The target is a DUF721 domain-containing protein from Edaphobacter.

Target sequence: MERMRDVVRMGLREGLKSFSPLDKIVMAWLAACGPILAGRGAVVGYDEGVVSVEVSEKAWLDEMRNMSSHLEMELGRIAGIKVTKLHFIVKR

Starting binder sequence: DEAKELQKEAKKELKKLLKKIKDNKDKPEGYKKQLIRALKRIKKKFRKAKKIKDYKKRVKIIRSLISLVRLFEILFDEALEEYEEEEEEQ

This is the structural model for those sequences.
């Protein structure tokens, strides 16, 4: 599992080089989160290392925040750009 | 012409993967929605790539987009195969 994800992650980084920073993060989100977490948030912004993520239900905020350090690292690795902070926004 | 052949391949691979995702009933709907969102952004990039006048640049970008679609298919299939492998180990 982890070895397969590493191969896919490196291939994604190469394939994403021609995309905008926001699009890089949008696509990297799927690989960083996996199938269970990916649907709980949507990448809506990127600015100078800060990724804005809209969380669909307030109940998932704490779990997403607990994962934030891991997600920051994985998003940066996969997208090939600076990621320093996830900013969570609750969808109204 | 190589560019035309690659464009047909890209269209075929993208259509195949979108159908596979939409027909799938095992994976969470939120995950499938986000994957379709990503593929639509790839589709948009593909449409822009078709307008690139430099032949070598156009071919290179189209090849990279085909590879990207295939990587997303592997990611999607891995989750499905992982689920099926778990059942077999029982």
């Amino acid at each position: 599992m982890e070895r397969m994800r590493d191969v896919v992650r490196m291939g994604l980084r190469e394939g994403l080089k021609s995309f905008s920073p926001l699009d890089k993060i949008v696509m990297a989100w799927l690989a960083a989160c996996g199938p269970i977490l990916a649907g709980r948030g949507a990448v809506v912004g990127y600015d100078e290392g800060v990724v804005s993520v809209e969380v669909s239900e307030k109940a998932w905020l704490d779990e997403m925040r607990n994962m934030s350090s891991h997600l920051e690292m994985e998003l940066g690795r996969i997208a090939g750009i600076k990621v320093t902070k996830l900013h969570f926004i609750v969808k109204r | 012409d190589e560019a035309k052949e690659l464009q047909k391949e890209a269209k075929k691979e993208l259509k195949k993967l979108l159908k596979k995702i939409k027909d799938n009933k095992d994976k969470p709907e939120g995950y499938k929605k986000q994957l379709i969102r990503a593929l639509k952004r790839i589709k948009k990039k593909f449409r822009k790539a078709k307008k690139i006048k430099d032949y070598k640049k156009r071919v290179k970008i189209i090849r990279s987009l085909i590879s990207l679609v295939r990587l997303f298919e592997i990611l999607f299939d891995e989750a499905l195969e992982e689920y099926e492998e778990e059942e077999e180990e029982q």

All structures and outcomes here are computational predictions, not measurements.

## Candidate 1: K45V/E78D

In the starting binder, our first baseline, K45 lies against the target's S18 and F19 and hydrogen-bonds to the S18 backbone, while E78 rests on target M4. Is the predicted effect of K45V/E78D on affinity positive, negative, or null?

Negative. V45 keeps only F19, and D78 merely grazes target M1. Both side chains are shorter, so lost reach is a likely cause, though either could be responsible.

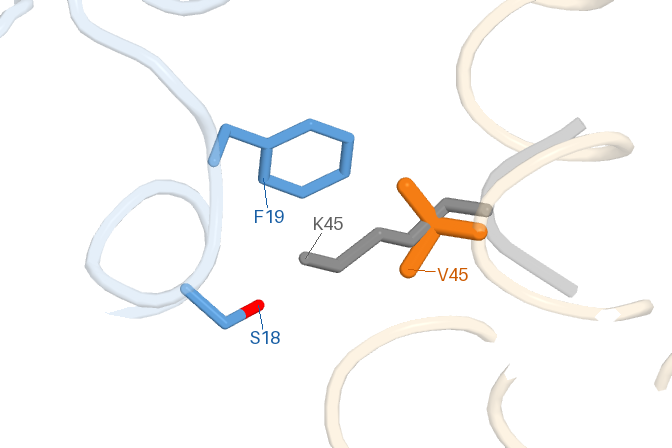
K45V beside target S18 and F19, with the old side chain gray, the new one orange and target residues blue. In every panel, a dashed line is a polar contact in that particular model; the text counts only contacts that most of the models share.

## Candidate 2: R41I/E82V

The binder's R41, in helix 2, touches target V26 and forms a salt bridge with D23. Its E82, in helix 3, only brushes target M1. Is R41I/E82V predicted to bind more tightly than the baseline?

Yes, more tightly. I41 gives up the salt bridge but nestles among target F19, D23, V26 and M27, and V82 meets P35 and I36. The binder's Y31 also reaches target A38 and its Y83 hydrogen-bonds to the P35 backbone, although its Q34 loses a bond to the G41 backbone. Branched hydrophobic side chains plausibly suit these largely nonpolar patches better than charged ones. Both substitutions enter the baseline.

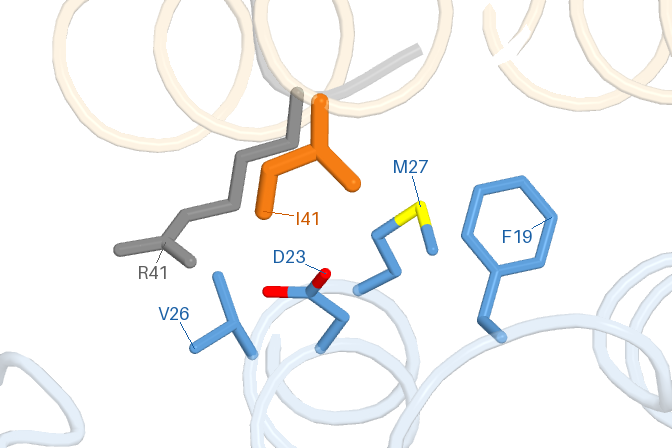
R41I with target F19, D23, V26 and M27.

## Candidate 3: E5R/R70K

Neither E5, in binder helix 1, nor R70, in helix 3, has a steady contact with the target. Should we expect E5R/R70K to bind worse than the baseline?

No, it should bind better. Neither new residue touches the target steadily either, so contacts do not explain the gain. Both are carried forward, joining R41I/E82V.

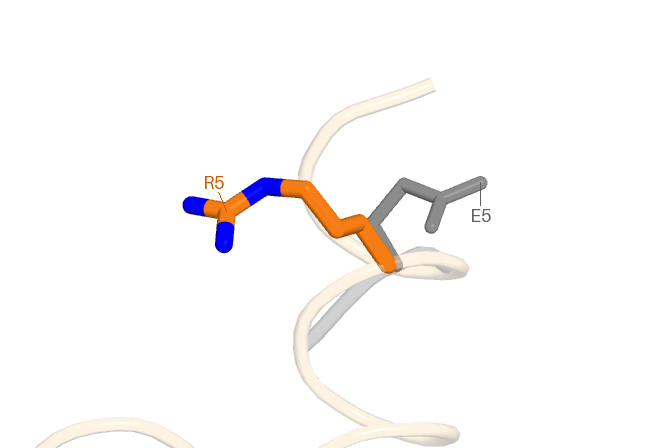
E5R, with no target residue close enough to be drawn.

## Candidate 4: Y31F/R58K

The binder's Y31, in helix 2, sits against target L30, P35 and A38, while R58 makes no lasting contact. Would you expect Y31F/R58K to loosen the binder's hold?

Yes, the modelled hold loosens. F31 keeps the same neighbors, K58 stays clear, and the binder's A38 picks up target M27. The missing tyrosine hydroxyl may matter, but the contacts reveal no cause.

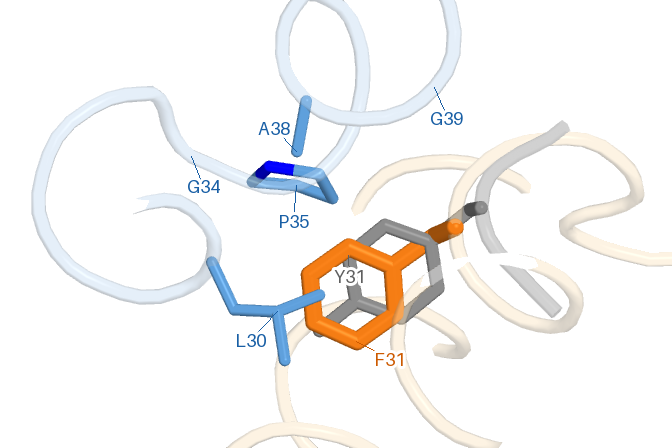
Y31F with target L30, G34, P35, A38 and G39.

## Candidate 5: Y31F/Q34R

One helical turn from Y31 and its L30, P35 and A38 patch, the binder's Q34 touches target L30 and A42. What is the computed effect of Y31F/Q34R on affinity?

Strongly negative. No reliable binding arrangement emerges, so there are no new contacts to read. A long, charged arginine may fit poorly at 34, but this pair alone cannot establish that.

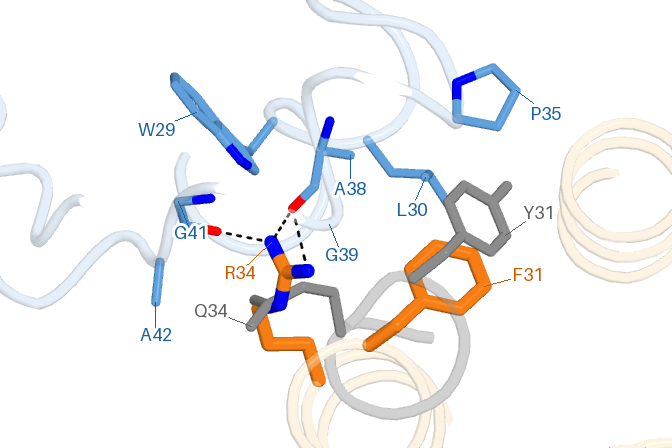
Q34R and Y31F with target residues including L30, P35, A38 and A42.

## Candidate 6: V69A/L71I

In binder helix 3, V69 has no steady target partner, while L71 leans on target V8, G11 and L12. Does V69A/L71I bind more tightly in the model?

No, predicted binding is essentially unchanged, and the baseline stays. A69 remains out of contact, I71 keeps G11 and L12 but not V8, and the binder's I42 lets go of target M27. Isoleucine probably preserves enough of leucine's hydrophobic cover.

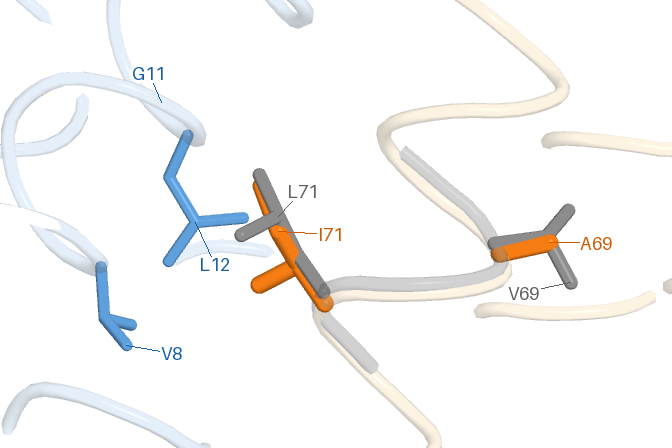
L71I and V69A with target V8, G11 and L12.

## Candidate 7: Q34R/E89L

The binder's Q34 rests on target L30 and A42, whereas E89, near the chain's end, has no regular contact. Is Q34R/E89L expected to bind worse than the baseline?

Yes, far worse, and again the complex cannot be placed with confidence. Candidates 5 and 7 share Q34R, making arginine the likely culprit, perhaps through its bulk or its charge beside nonpolar residues.

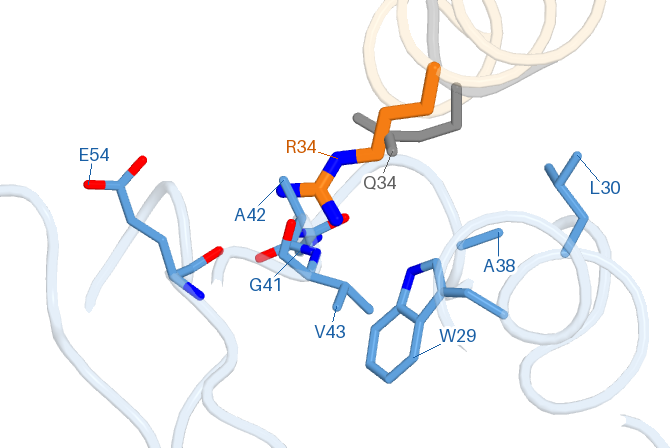
Q34R laid onto the earlier design's pose, with target residues including W29, L30, A42 and E54.

## Candidate 8: Y31F/S64D

The binder's Y31 covers target L30, P35 and A38, and its S64, in helix 3, has no consistent partner. Would Y31F/S64D be predicted to loosen the hold?

Yes, it loosens. F31 retains those contacts, and D64 now touches target G15. A carboxylate beside glycine finds no complementary charge, which could be costly, but Y31F is also under suspicion.

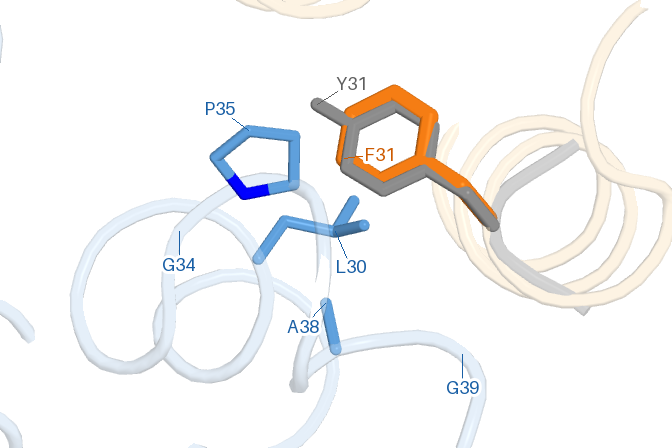
Y31F with target L30, G34, P35, A38 and G39.

## Candidate 9: F72A/Y83H

In binder helix 3, F72 presses against target L12, M27 and L30, while Y83 lies on P35 and hydrogen-bonds to its backbone. Is the modelled effect of F72A/Y83H positive, negative, or null?

Negative, by a wide margin. Neither A72 nor H83 stays in touch with the target, and smaller contacts shift along binder helix 2. Removing the phenyl ring probably leaves a hydrophobic gap, compounded by the lost bond at 83.

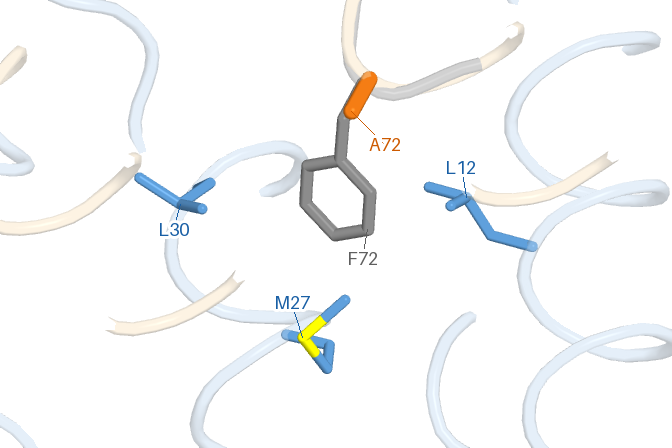
F72A with target L12, M27 and L30.

## Candidate 10: Q34N/F76Y

The binder's Q34 contacts target L30 and A42, and its F76 has no stable contact. Is tighter binding predicted for Q34N/F76Y?

No, predicted binding is weaker. N34 trades those contacts for hydrogen bonds to the backbone of target A38 and G41, while Y76 stays out of contact. The binder's A38 and Y83 also gain target M27 and I36, respectively. New hydrogen bonds must pay for displacing water, so they may not compensate for the lost packing.

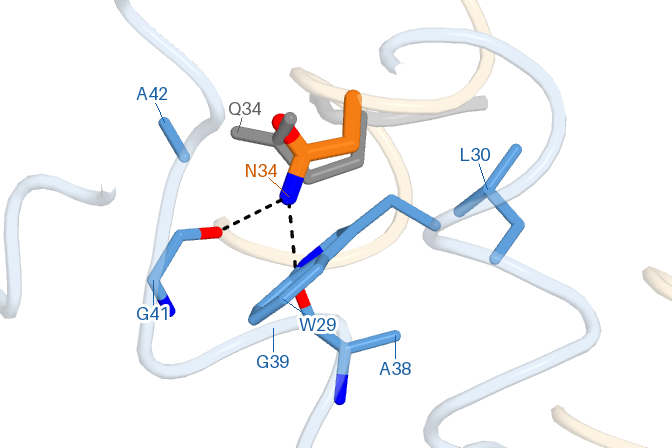
Q34N with target residues including L30, A38, G41 and A42.

## Candidate 11: Y31F/Y83H

Binder Y31 and Y83 both touch target P35, with Y31 also meeting L30 and A38, and Y83 bonding to the P35 backbone. Should Y31F/Y83H bind worse, according to the prediction?

Yes, worse. F31 keeps its neighbors and the binder's I74 reaches target V8, but H83 disengages, probably because histidine is too short. Candidate 9 also carried Y83H and fell further, which suggests that F72 matters in its own right.

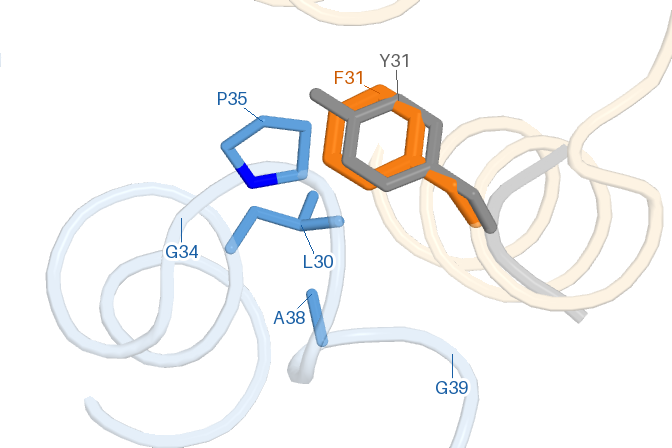
Y31F with target L30, G34, P35, A38 and G39.

## Candidate 12: Q34M/E86F

The binder's Q34 spans target L30 and A42, and its E86, late in helix 3, skims I36. Would you expect Q34M/E86F to loosen the hold?

Yes, a looser hold is predicted. M34 keeps only A42, while F86 settles against I36. Extra hydrophobicity is not enough here. As with asparagine, contact with L30 disappears, so glutamine's particular length and polarity may suit this spot.

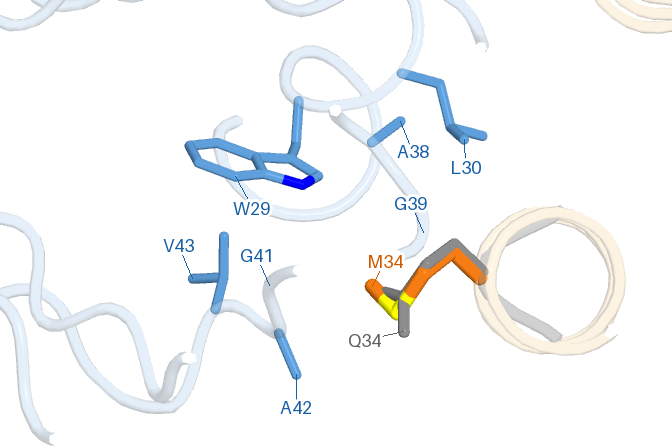
Q34M with target residues including W29, L30, G41 and A42.

## Candidate 13: F46L/L71I

F46, in binder helix 2, makes no steady target contact, while L71 touches target V8, G11 and L12. How does F46L/L71I affect predicted affinity?

Negatively. L46 remains out of contact, and I71 again loses V8. Since L71I was tolerated in candidate 6, F46L is the likelier cause, perhaps by disturbing the binder's own packing.

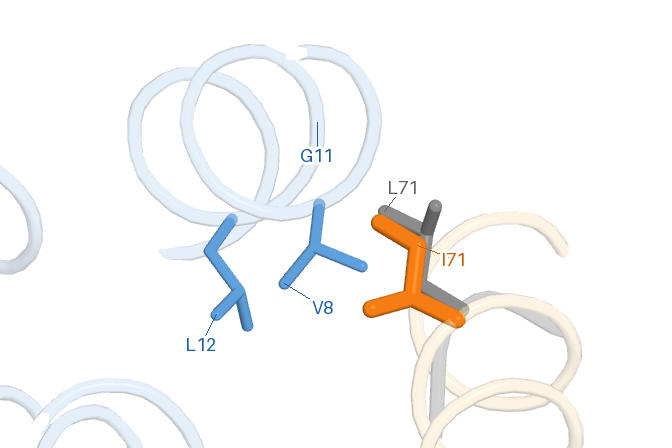
L71I with target V8, G11 and L12.

## Candidate 14: L35V/V82L

The binder's L35 rests on target L30, and its V82 on P35 and I36. Is L35V/V82L computed to bind more tightly?

No, more weakly. V35 still reaches L30, but L82 loses I36, and the binder's Y83 loses its bond to the P35 backbone. Fresh contacts with target G41 and M27 do not make up for this. Leucine may be too long to sit snugly at 82, although L35V could also contribute.

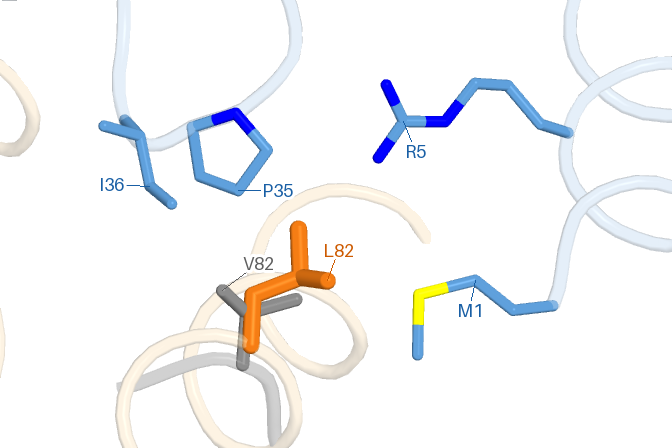
V82L with target M1, R5, P35 and I36.

## Candidate 15: L71A/L75W

On one face of binder helix 3, L71 meets target V8, G11 and L12, and L75 meets V8 and A31. Do we expect L71A/L75W to bind worse than the baseline?

Yes, much worse in the prediction. A71 touches only target V7. W75 spreads across target M1, M4, L30, G34, P35 and A38 and hydrogen-bonds to the L30 backbone, while the binder's Y31 loses L30, P35 and A38. Tryptophan appears to crowd out the tyrosine as alanine uncovers L12, so a well-connected residue can accompany a poorer interface.

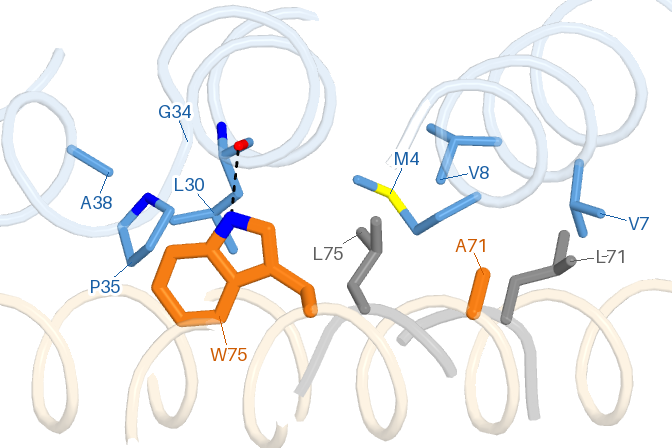
L75W and L71A with target residues including V7, V8, L30, P35 and A38.

## Candidate 16: Y83P/E86Q

The binder's Y83 lies on target P35 and bonds to its backbone, while E86 just grazes I36. Would Y83P/E86Q loosen the modelled hold?

Yes, it loosens. Neither new residue keeps a steady contact. The binder's Y31, L75 and V82 lose target A38, V8 and P35, respectively, although its P28 and Q34 gain P35 and G41. Like histidine, proline probably lacks tyrosine's reach, and it may also distort the helix.

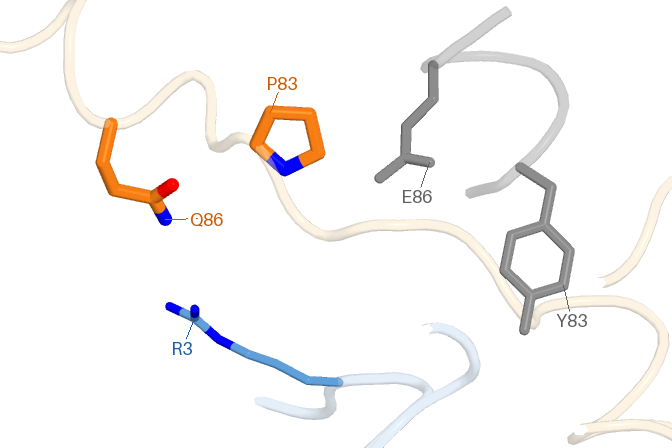
Y83P and E86Q with target R3, the old binder laid onto the new pose.

## What the target asks of a binder

The best design is candidate 3, carrying E5R/R41I/R70K/E82V. It is predicted to bind far better than the starting binder, with a confidently modelled interface.

Final sequence: DEAKRLQKEAKKELKKLLKKIKDNKDKPEGYKKQLIRALKIIKKKFRKAKKIKDYKKRVKIIRSLISLVKLFEILFDEALEVYEEEEEEQ

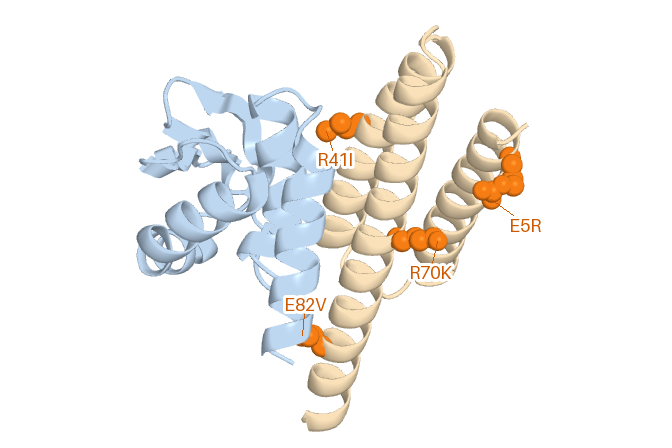
The final complex, with the target pale blue, the binder pale orange and side chains that differ from the start as orange spheres.

The predictions favor a mainly hydrophobic face on binder helices 2 and 3. Aliphatic L65, L68, L71 and L75 follow the target from F19 to V8, and aromatic F72 bridges target L12, M27 and L30. Binder L35, I41 and I42 cover target L30, V26, M27 and F19, while Y31, A79, V82 and Y83 gather around target P35. Branched nonpolar residues at 41 and 82 are favored as a pair. So are binder R5 and K70, for reasons the contacts leave open.

The modelled polar links need long side chains. Binder R37, K45 and Y83 hydrogen-bond to the target backbone at V43, S18 and P35, respectively, and binder E78 forms a salt bridge with target R5. The predictions also favor keeping glutamine at binder position 34 and tyrosine at 31, though the contacts do not show why that hydroxyl would help.

Substitutions always came in pairs, so individual blame is inferred. With that caution, the predictions argue most strongly against arginine at 34, alanine at 72, and tryptophan at 75 combined with alanine at 71. They also discourage replacing Y83, enlarging V82, or shortening K45 and E78 together.